Side-chain swaps in a nanobody against a HigA2-like protein

The target was a HigA2-like helix-turn-helix domain-containing protein from Cyanophyceae, possibly a single domain of it: MTMTQGGDNVFEDLGFGAEEAADLKARADLMIKLRRYILNQGLTTEQAAALLGETQRQINNLMNGEIDLFSVEKLINMLVKTRM

The starting nanobody, numbered sequentially rather than by an antibody scheme, was: EVQLVESGGGLVQPGGSLRLSCAASGVDIDRLPSGWFRQAPGKGREFVATHVKFIYSTRTNYADSVKGRFTISRDNAGNSVYLQMNSLRAEDTAVYYCLFVNMGLPGGRGFYRYWGQGTQVTVSS

Predicted starting complex, target first:
Amino acid sequence: MTMTQGGDNVFEDLGFGAEEAADLKARADLMIKLRRYILNQGLTTEQAAALLGETQRQINNLMNGEIDLFSVEKLINMLVKTRM
Amino acid sequence: EVQLVESGGGLVQPGGSLRLSCAASGVDIDRLPSGWFRQAPGKGREFVATHVKFIYSTRTNYADSVKGRFTISRDNAGNSVYLQMNSLRAEDTAVYYCLFVNMGLPGGRGFYRYWGQGTQVTVSS
Repeated sequence: MTMTQGGDNVFEDLGFGAEEAADLKARADLMIKLRRYILNQGLTTEQAAALLGETQRQINNLMNGEIDLFSVEKLINMLVKTRM
Repeated sequence: EVQLVESGGGLVQPGGSLRLSCAASGVDIDRLPSGWFRQAPGKGREFVATHVKFIYSTRTNYADSVKGRFTISRDNAGNSVYLQMNSLRAEDTAVYYCLFVNMGLPGGRGFYRYWGQGTQVTVSS
């Protein structure tokens, strides 16, 4: 078994078309930033939901990597709230 | 330790069928993107089929050269992914590698790929 670091857009490697792959990558990158923020700040699900303007269910979806439940626009709005 | 073991390769006549299996241990493959790649002699590694499970849908992608002949599937209980290969042709001859992709969390390293050791498929009369 070998392990390699992926390139910038693993979704192209997985056979998605360029536009969809770019969208999926943007979502993934933003979700990683938000998950890292939540973990670094030691936030509970309830605290993260309040801070980010989301339900606790959506925070759980974020932490579980449910990429198809988020849009780039929504993720950007959540990230802006971490900079206050 | 993560281990991926491919099996099911072999020698087959044109028009024949094979089913490749990739069993994972040391990692739960549930919700990891997975797939199959192949490498023919003297060529680079080529995308064959991938399977990405979203919460409400499943997406499968196939290389044009295998559409309609190959089918990727998964067995979460057996922590395995499969490639059913039908109507095999000489140009399908290659070493086939399974792939799983990890988001790289926690630790923030981004995506990374787990590759198997490969299984030889030879299509010859």

All structures and binding effects here are computed and would need experimental confirmation.

The first variant put isoleucine in place of binder Pro33 and Thr50, tryptophan in place of Phe111 and tyrosine in place of Arg113. The first two had touched target Leu14, Phe111 target Val10, Phe11 and Ala28, and Arg113 target Val10 and Asp13. Predicted affinity was lower than that of the parent sequence. No reliable pose emerged to explain why.

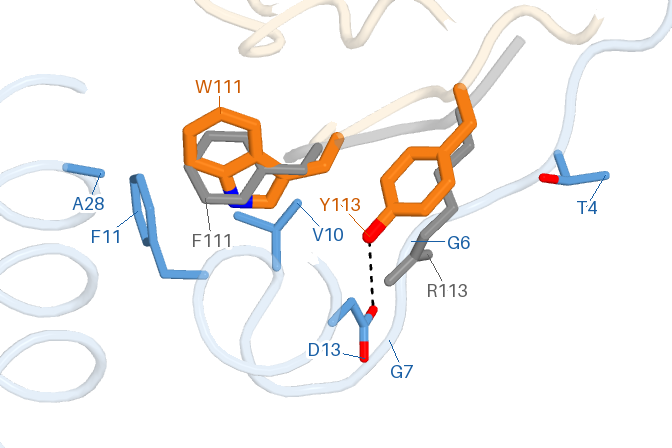
Trp111 and Tyr113 near target Val10, Phe11 and Asp13, with old side chains gray, new ones orange and the target blue. Each close-up shows one of several predicted models, with close polar atoms joined by dashes; only those that persist from model to model count as bonds in the text.

In CDR2, isoleucine went in place of Val52, which lay against target Phe16, and asparagine in place of Ile55, which lay against target Glu66 and Leu69. The modelled result was a regression. The pose was uncertain, but polar asparagine may suit Leu69 poorly.

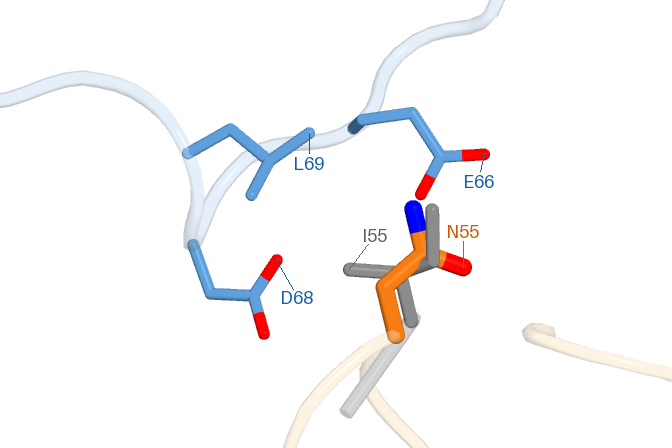
Asparagine in place of Ile55, with target Glu66, Asp68 and Leu69.

Tyrosine was tried in place of both Arg31, salt-bridged to target Glu66, and Phe54, which touched target Phe16, Leu24, Ile67 and Asp68. According to the prediction, the binder held the target less well. No dependable pose resulted, though losing the charge pair could have contributed.

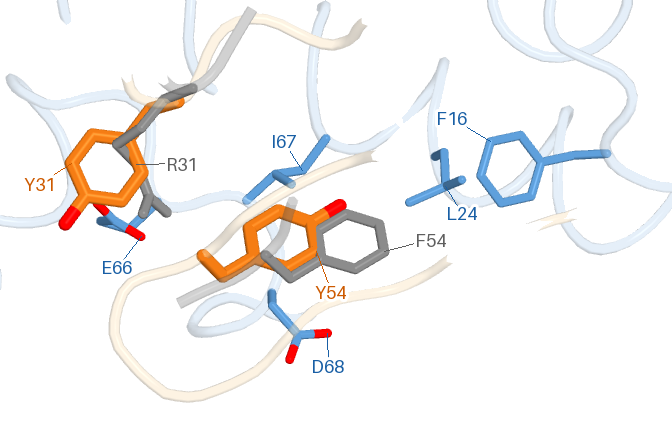
Tyr31 and Tyr54 with target Phe16, Glu66 and Ile67.

Tyrosine in place of Phe54 was then paired with valine in place of Pro33, a neighbor of target Leu14. Computed affinity fell, again without a trustworthy pose. The shared swap suggested that a hydroxyl was unwelcome in this largely nonpolar site.

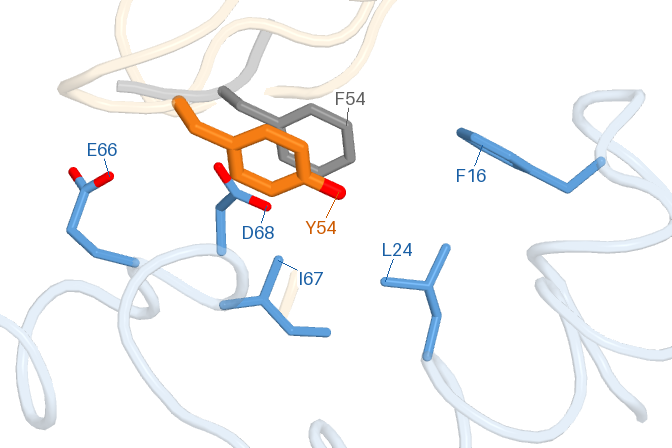
Tyrosine in place of Phe54, with target Phe16, Leu24 and Ile67.

In CDR3, serine went in place of Gly107, which had no steady contact, and tyrosine in place of Arg113, salt-bridged to target Asp13. This was a predicted improvement and became the parent sequence. Tyr113 lay against target Gly6, Val10 and Asp13, hydrogen-bonded to Asp13 and paired backbones with Thr4, which binder Trp115 now also reached. Securing the target's N-terminal strand probably helped, although a role for the noncontacting Ser107 was not excluded.

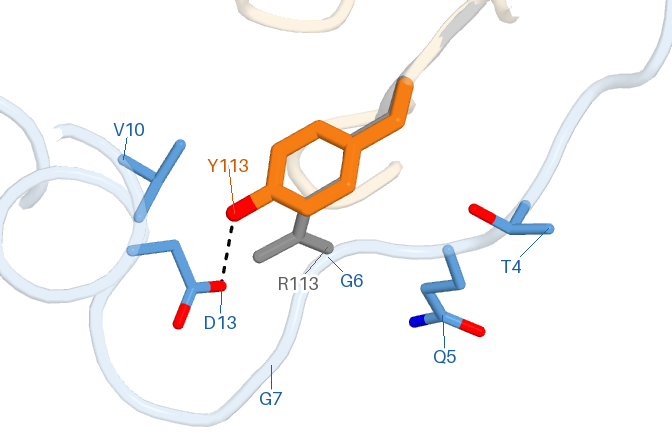
Tyrosine in place of Arg113, with target Thr4, Gly6, Val10 and Asp13.

The next variant had glycine in place of Thr50, hydrogen-bonded to the backbone of target Leu14, and tryptophan in place of Phe54, now against target Ile67 and Asp68. The model indicated a weaker hold. Trp54 additionally reached target Phe11 and Leu24, but Gly50 only grazed Leu14, and binder Pro33 and Ile55 lost packing. The missing hydrogen bond or the bulkier ring could have been responsible.

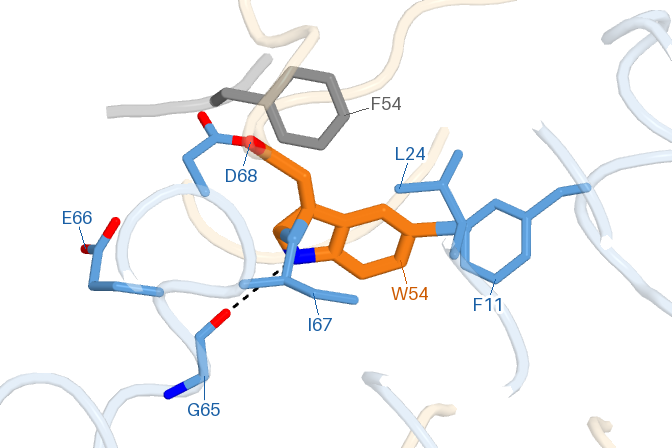
Tryptophan in place of Phe54, with target Phe11, Leu24 and Ile67.

Phenylalanine was put in place of Tyr56, beside target Leu69, and threonine in place of Val101, beside target Leu14. Predicted affinity was about the same, and the parent sequence was retained. Phe56 still met Leu69, suggesting that the hydroxyl was dispensable, while Thr101 only brushed target Val10.

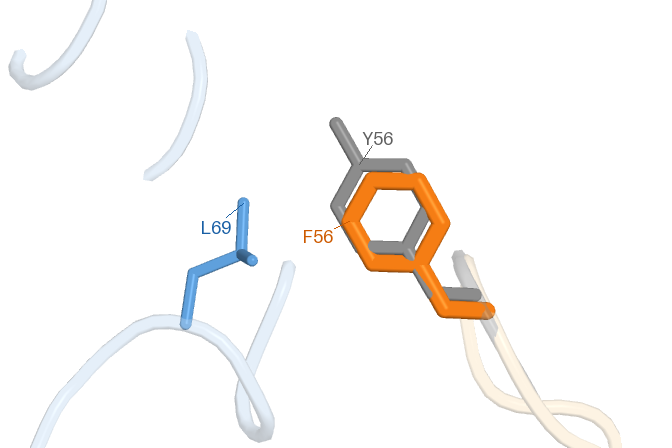
Phenylalanine in place of Tyr56, with target Leu69.

Leucine went in place of both Phe54 and Ile55, which together covered target Glu66 through Leu69. The computed outcome was a step back. Leu54 lost target Ile67 and Leu55 lost Glu66, despite a backbone hydrogen bond to Asp68, so poorer shape matching was a likely cause.

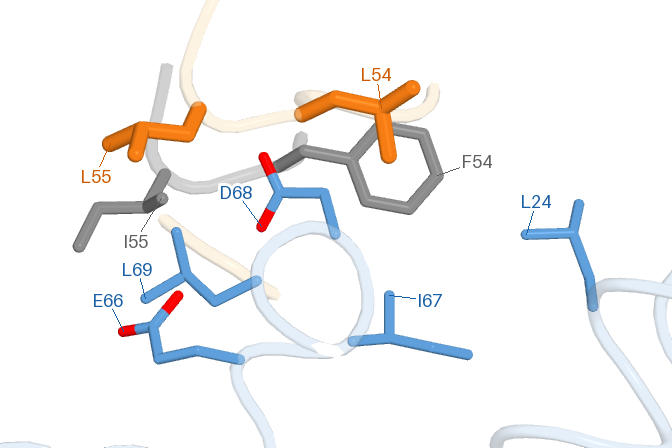
Leu54 and Leu55 with target Glu66, Ile67, Asp68 and Leu69.

Another variant had tyrosine in place of Pro33, phenylalanine in place of Tyr56, leucine in place of Pro106 and lysine in place of Tyr113. The old residues had touched, respectively, target Leu14, Leu69, Arg35 with Leu39, and the Thr4–Asp13 region. A weaker hold was predicted. The first three positions still made contact, whereas Lys113 formed a salt bridge to Asp13 but lost Thr4 and Val10. Charge seemingly could not substitute for the ring.

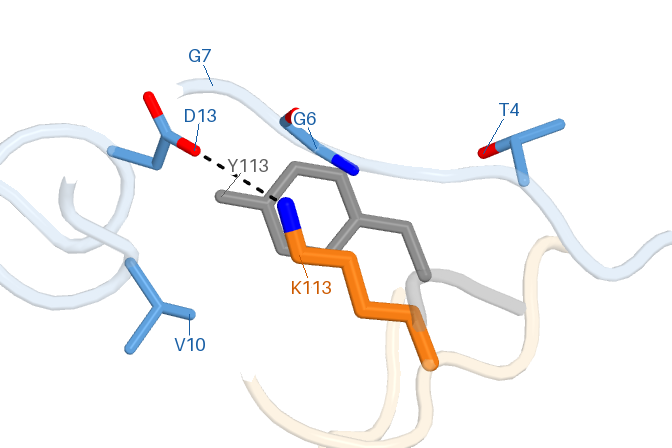
Lysine in place of Tyr113, with target Thr4, Val10 and Asp13.

Tyrosine in place of Phe54 was combined with glutamine in place of Gly108 and leucine in place of Phe111 and Tyr112. Gly108 had grazed target Arg36, Phe111 had met target Gly6, Val10 and Lys25, and Tyr112 target Met3 and Gln5. Predicted affinity was far lower. With no credible pose the cause was unresolved, though every variant carrying Tyr54 had fared poorly.

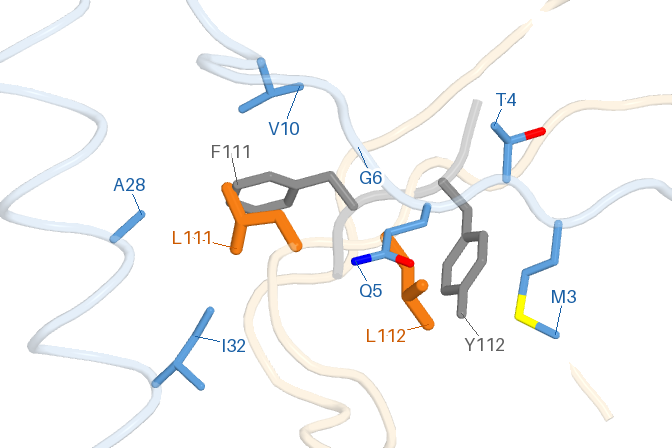
Leu111 and Leu112 with target Met3, Gln5 and Val10.

Tryptophan was placed in CDR3 in place of Leu105, then without steady contact, and glutamate in place of Phe111, near target Val10 and Lys25. The pair was a modelled improvement and was carried forward. Trp105 lay against target Arg35 and Met63 and hydrogen-bonded to the Met63 backbone. Glu111 kept Gly6 and Val10 and formed a salt bridge to Lys25, albeit near the like-charged target Asp29. Either the added surface or the charge pair could have helped.

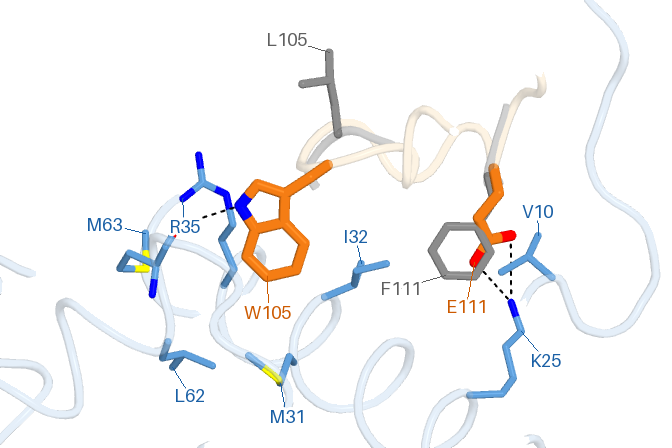
Trp105 and Glu111 with target Lys25, Arg35 and Met63.

The following variant had threonine in place of Tyr56, isoleucine in place of Gly104 and Tyr112, and leucine in place of Pro106. Tyr56 had touched target Leu69, Gly104 nothing steadily, Pro106 target Arg35, and Tyr112 the N-terminal strand only lightly. The prediction was a firmer hold, making this the parent sequence. Thr56 hydrogen-bonded to target Asp68, Ile112 met Met3, and Leu106 touched Gly65 and bonded to Arg35 through its backbone, as proline, lacking an amide hydrogen, could not readily do. Ile104 made no steady contact, Trp105 shifted toward target Ala28, and the Lys25 salt bridge disappeared. The new hydrogen bonds plausibly outweighed that loss.

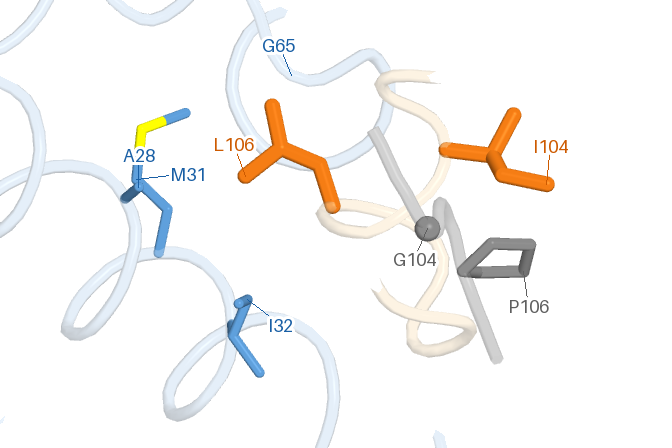
Ile104 and Leu106 near target Ala28, Ile32 and Gly65, with the earlier binder overlaid on the new pose.

Alanine went in place of Ser34, which lacked steady contact, and valine in place of Ile55, against target Glu66 and Leu69. Computed affinity was essentially unchanged, and neither swap was kept. Val55 preserved the contacts, probably because it shares isoleucine's branching.

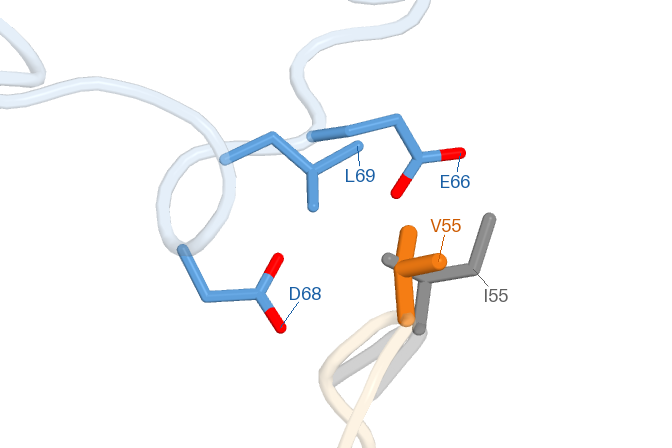
Valine in place of Ile55, with target Glu66, Asp68 and Leu69.

Leucine was tried in place of Arg31, the partner of target Glu66, with alanine in place of Ile112, against target Met3. This was a predicted regression. Ala112 still touched Met3 but Leu31 made no steady contact, pointing tentatively to the lost salt bridge.

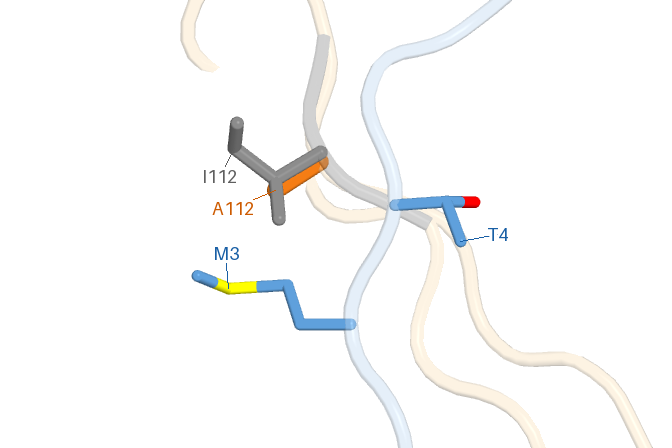
Alanine in place of Ile112, with target Met3 and Thr4.

A further variant had valine in place of Phe54, histidine in place of Thr56, phenylalanine in place of Leu106 and aspartate in place of Ser107. The first pair had engaged target Phe16, Ile67 and Asp68, and the second target Arg35 and Gly65. The modelled hold was much weaker, and no reliable pose was available to apportion the loss.

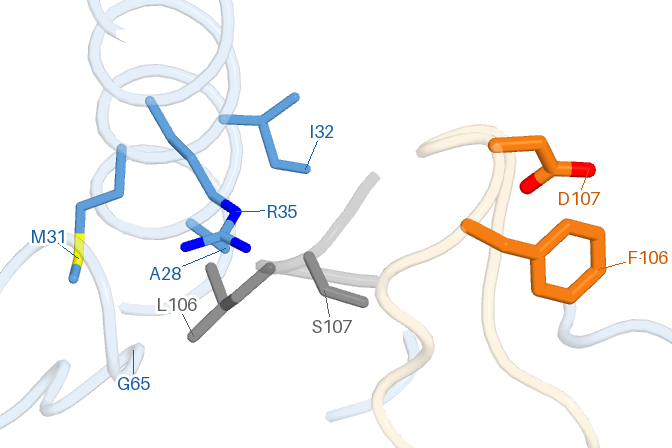
Phe106 and Asp107 near target Ile32, Arg35 and Gly65, with the variant overlaid on the earlier pose.

Valine in place of Ile55 was paired with glycine in place of Ser57, which grazed target Asp68. Predicted affinity stayed about level, and the parent sequence stood. Val55 again kept its contacts, and the light touch lost at position 57 apparently mattered little.

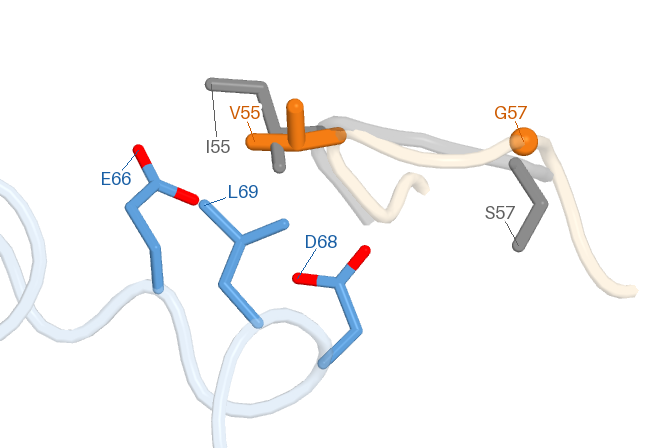
Val55 and Gly57 with target Glu66, Asp68 and Leu69.

Leucine went in place of Phe54, against target Phe16, Ile67 and Asp68, and glutamine in place of Thr56, hydrogen-bonded to Asp68. The computed result was a decline. Leu54 retained only Asp68, while Gln56 reached target Leu69 but lost the side-chain hydrogen bond. Both losses probably contributed.

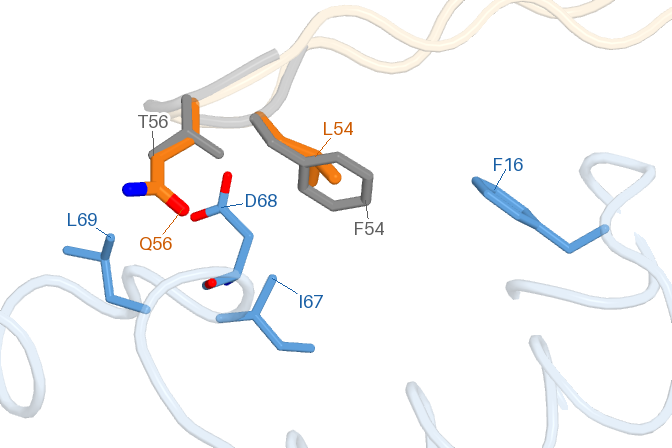
Leu54 and Gln56 with target Phe16, Ile67 and Asp68.

The best design carried Thr56, Ile104, Trp105, Leu106, Ser107, Glu111, Ile112 and Tyr113. It was predicted to bind far better than the start, with moderate confidence in the interface. Its sequence was: EVQLVESGGGLVQPGGSLRLSCAASGVDIDRLPSGWFRQAPGKGREFVATHVKFITSTRTNYADSVKGRFTISRDNAGNSVYLQMNSLRAEDTAVYYCLFVNMIWLSGRGEIYYWGQGTQVTVSS

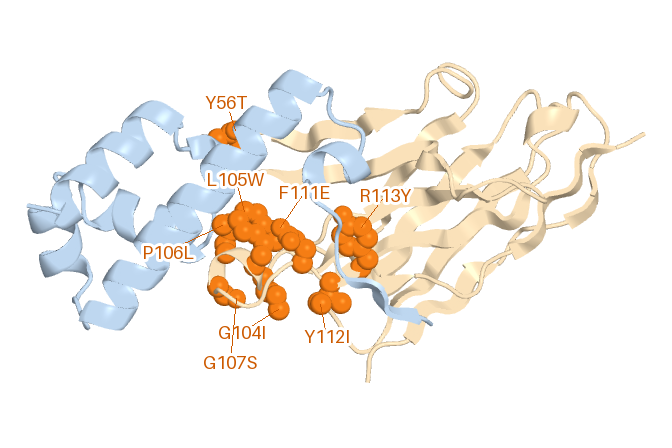
The final complex, with the target pale blue, the binder pale orange and the changed side chains as orange spheres.

Because swaps were always grouped, individual preferences remain inferences. In CDR3, the predictions favored tyrosine at 113, covering target Val10 and hydrogen-bonding to Asp13, while the backbone from 111 to 115 paired with the target's N-terminal strand. They also favored a large aromatic at 105 against target Ala28 and Ile32, and leucine at 106 with its backbone bonded to Arg35.

In CDR2, they favored phenylalanine at 54 against target Phe16 and Ile67, isoleucine or valine at 55 against Leu69, and a small hydrogen-bonding side chain at 56 for Asp68. Binder Pro33 and Thr50 at target Leu14, and Arg31 opposite target Glu66, were best left in place. The changes to avoid, by these predictions, were any tested replacement of Phe54, asparagine or leucine at 55, lysine at 113, and loss of the positive charge at 31.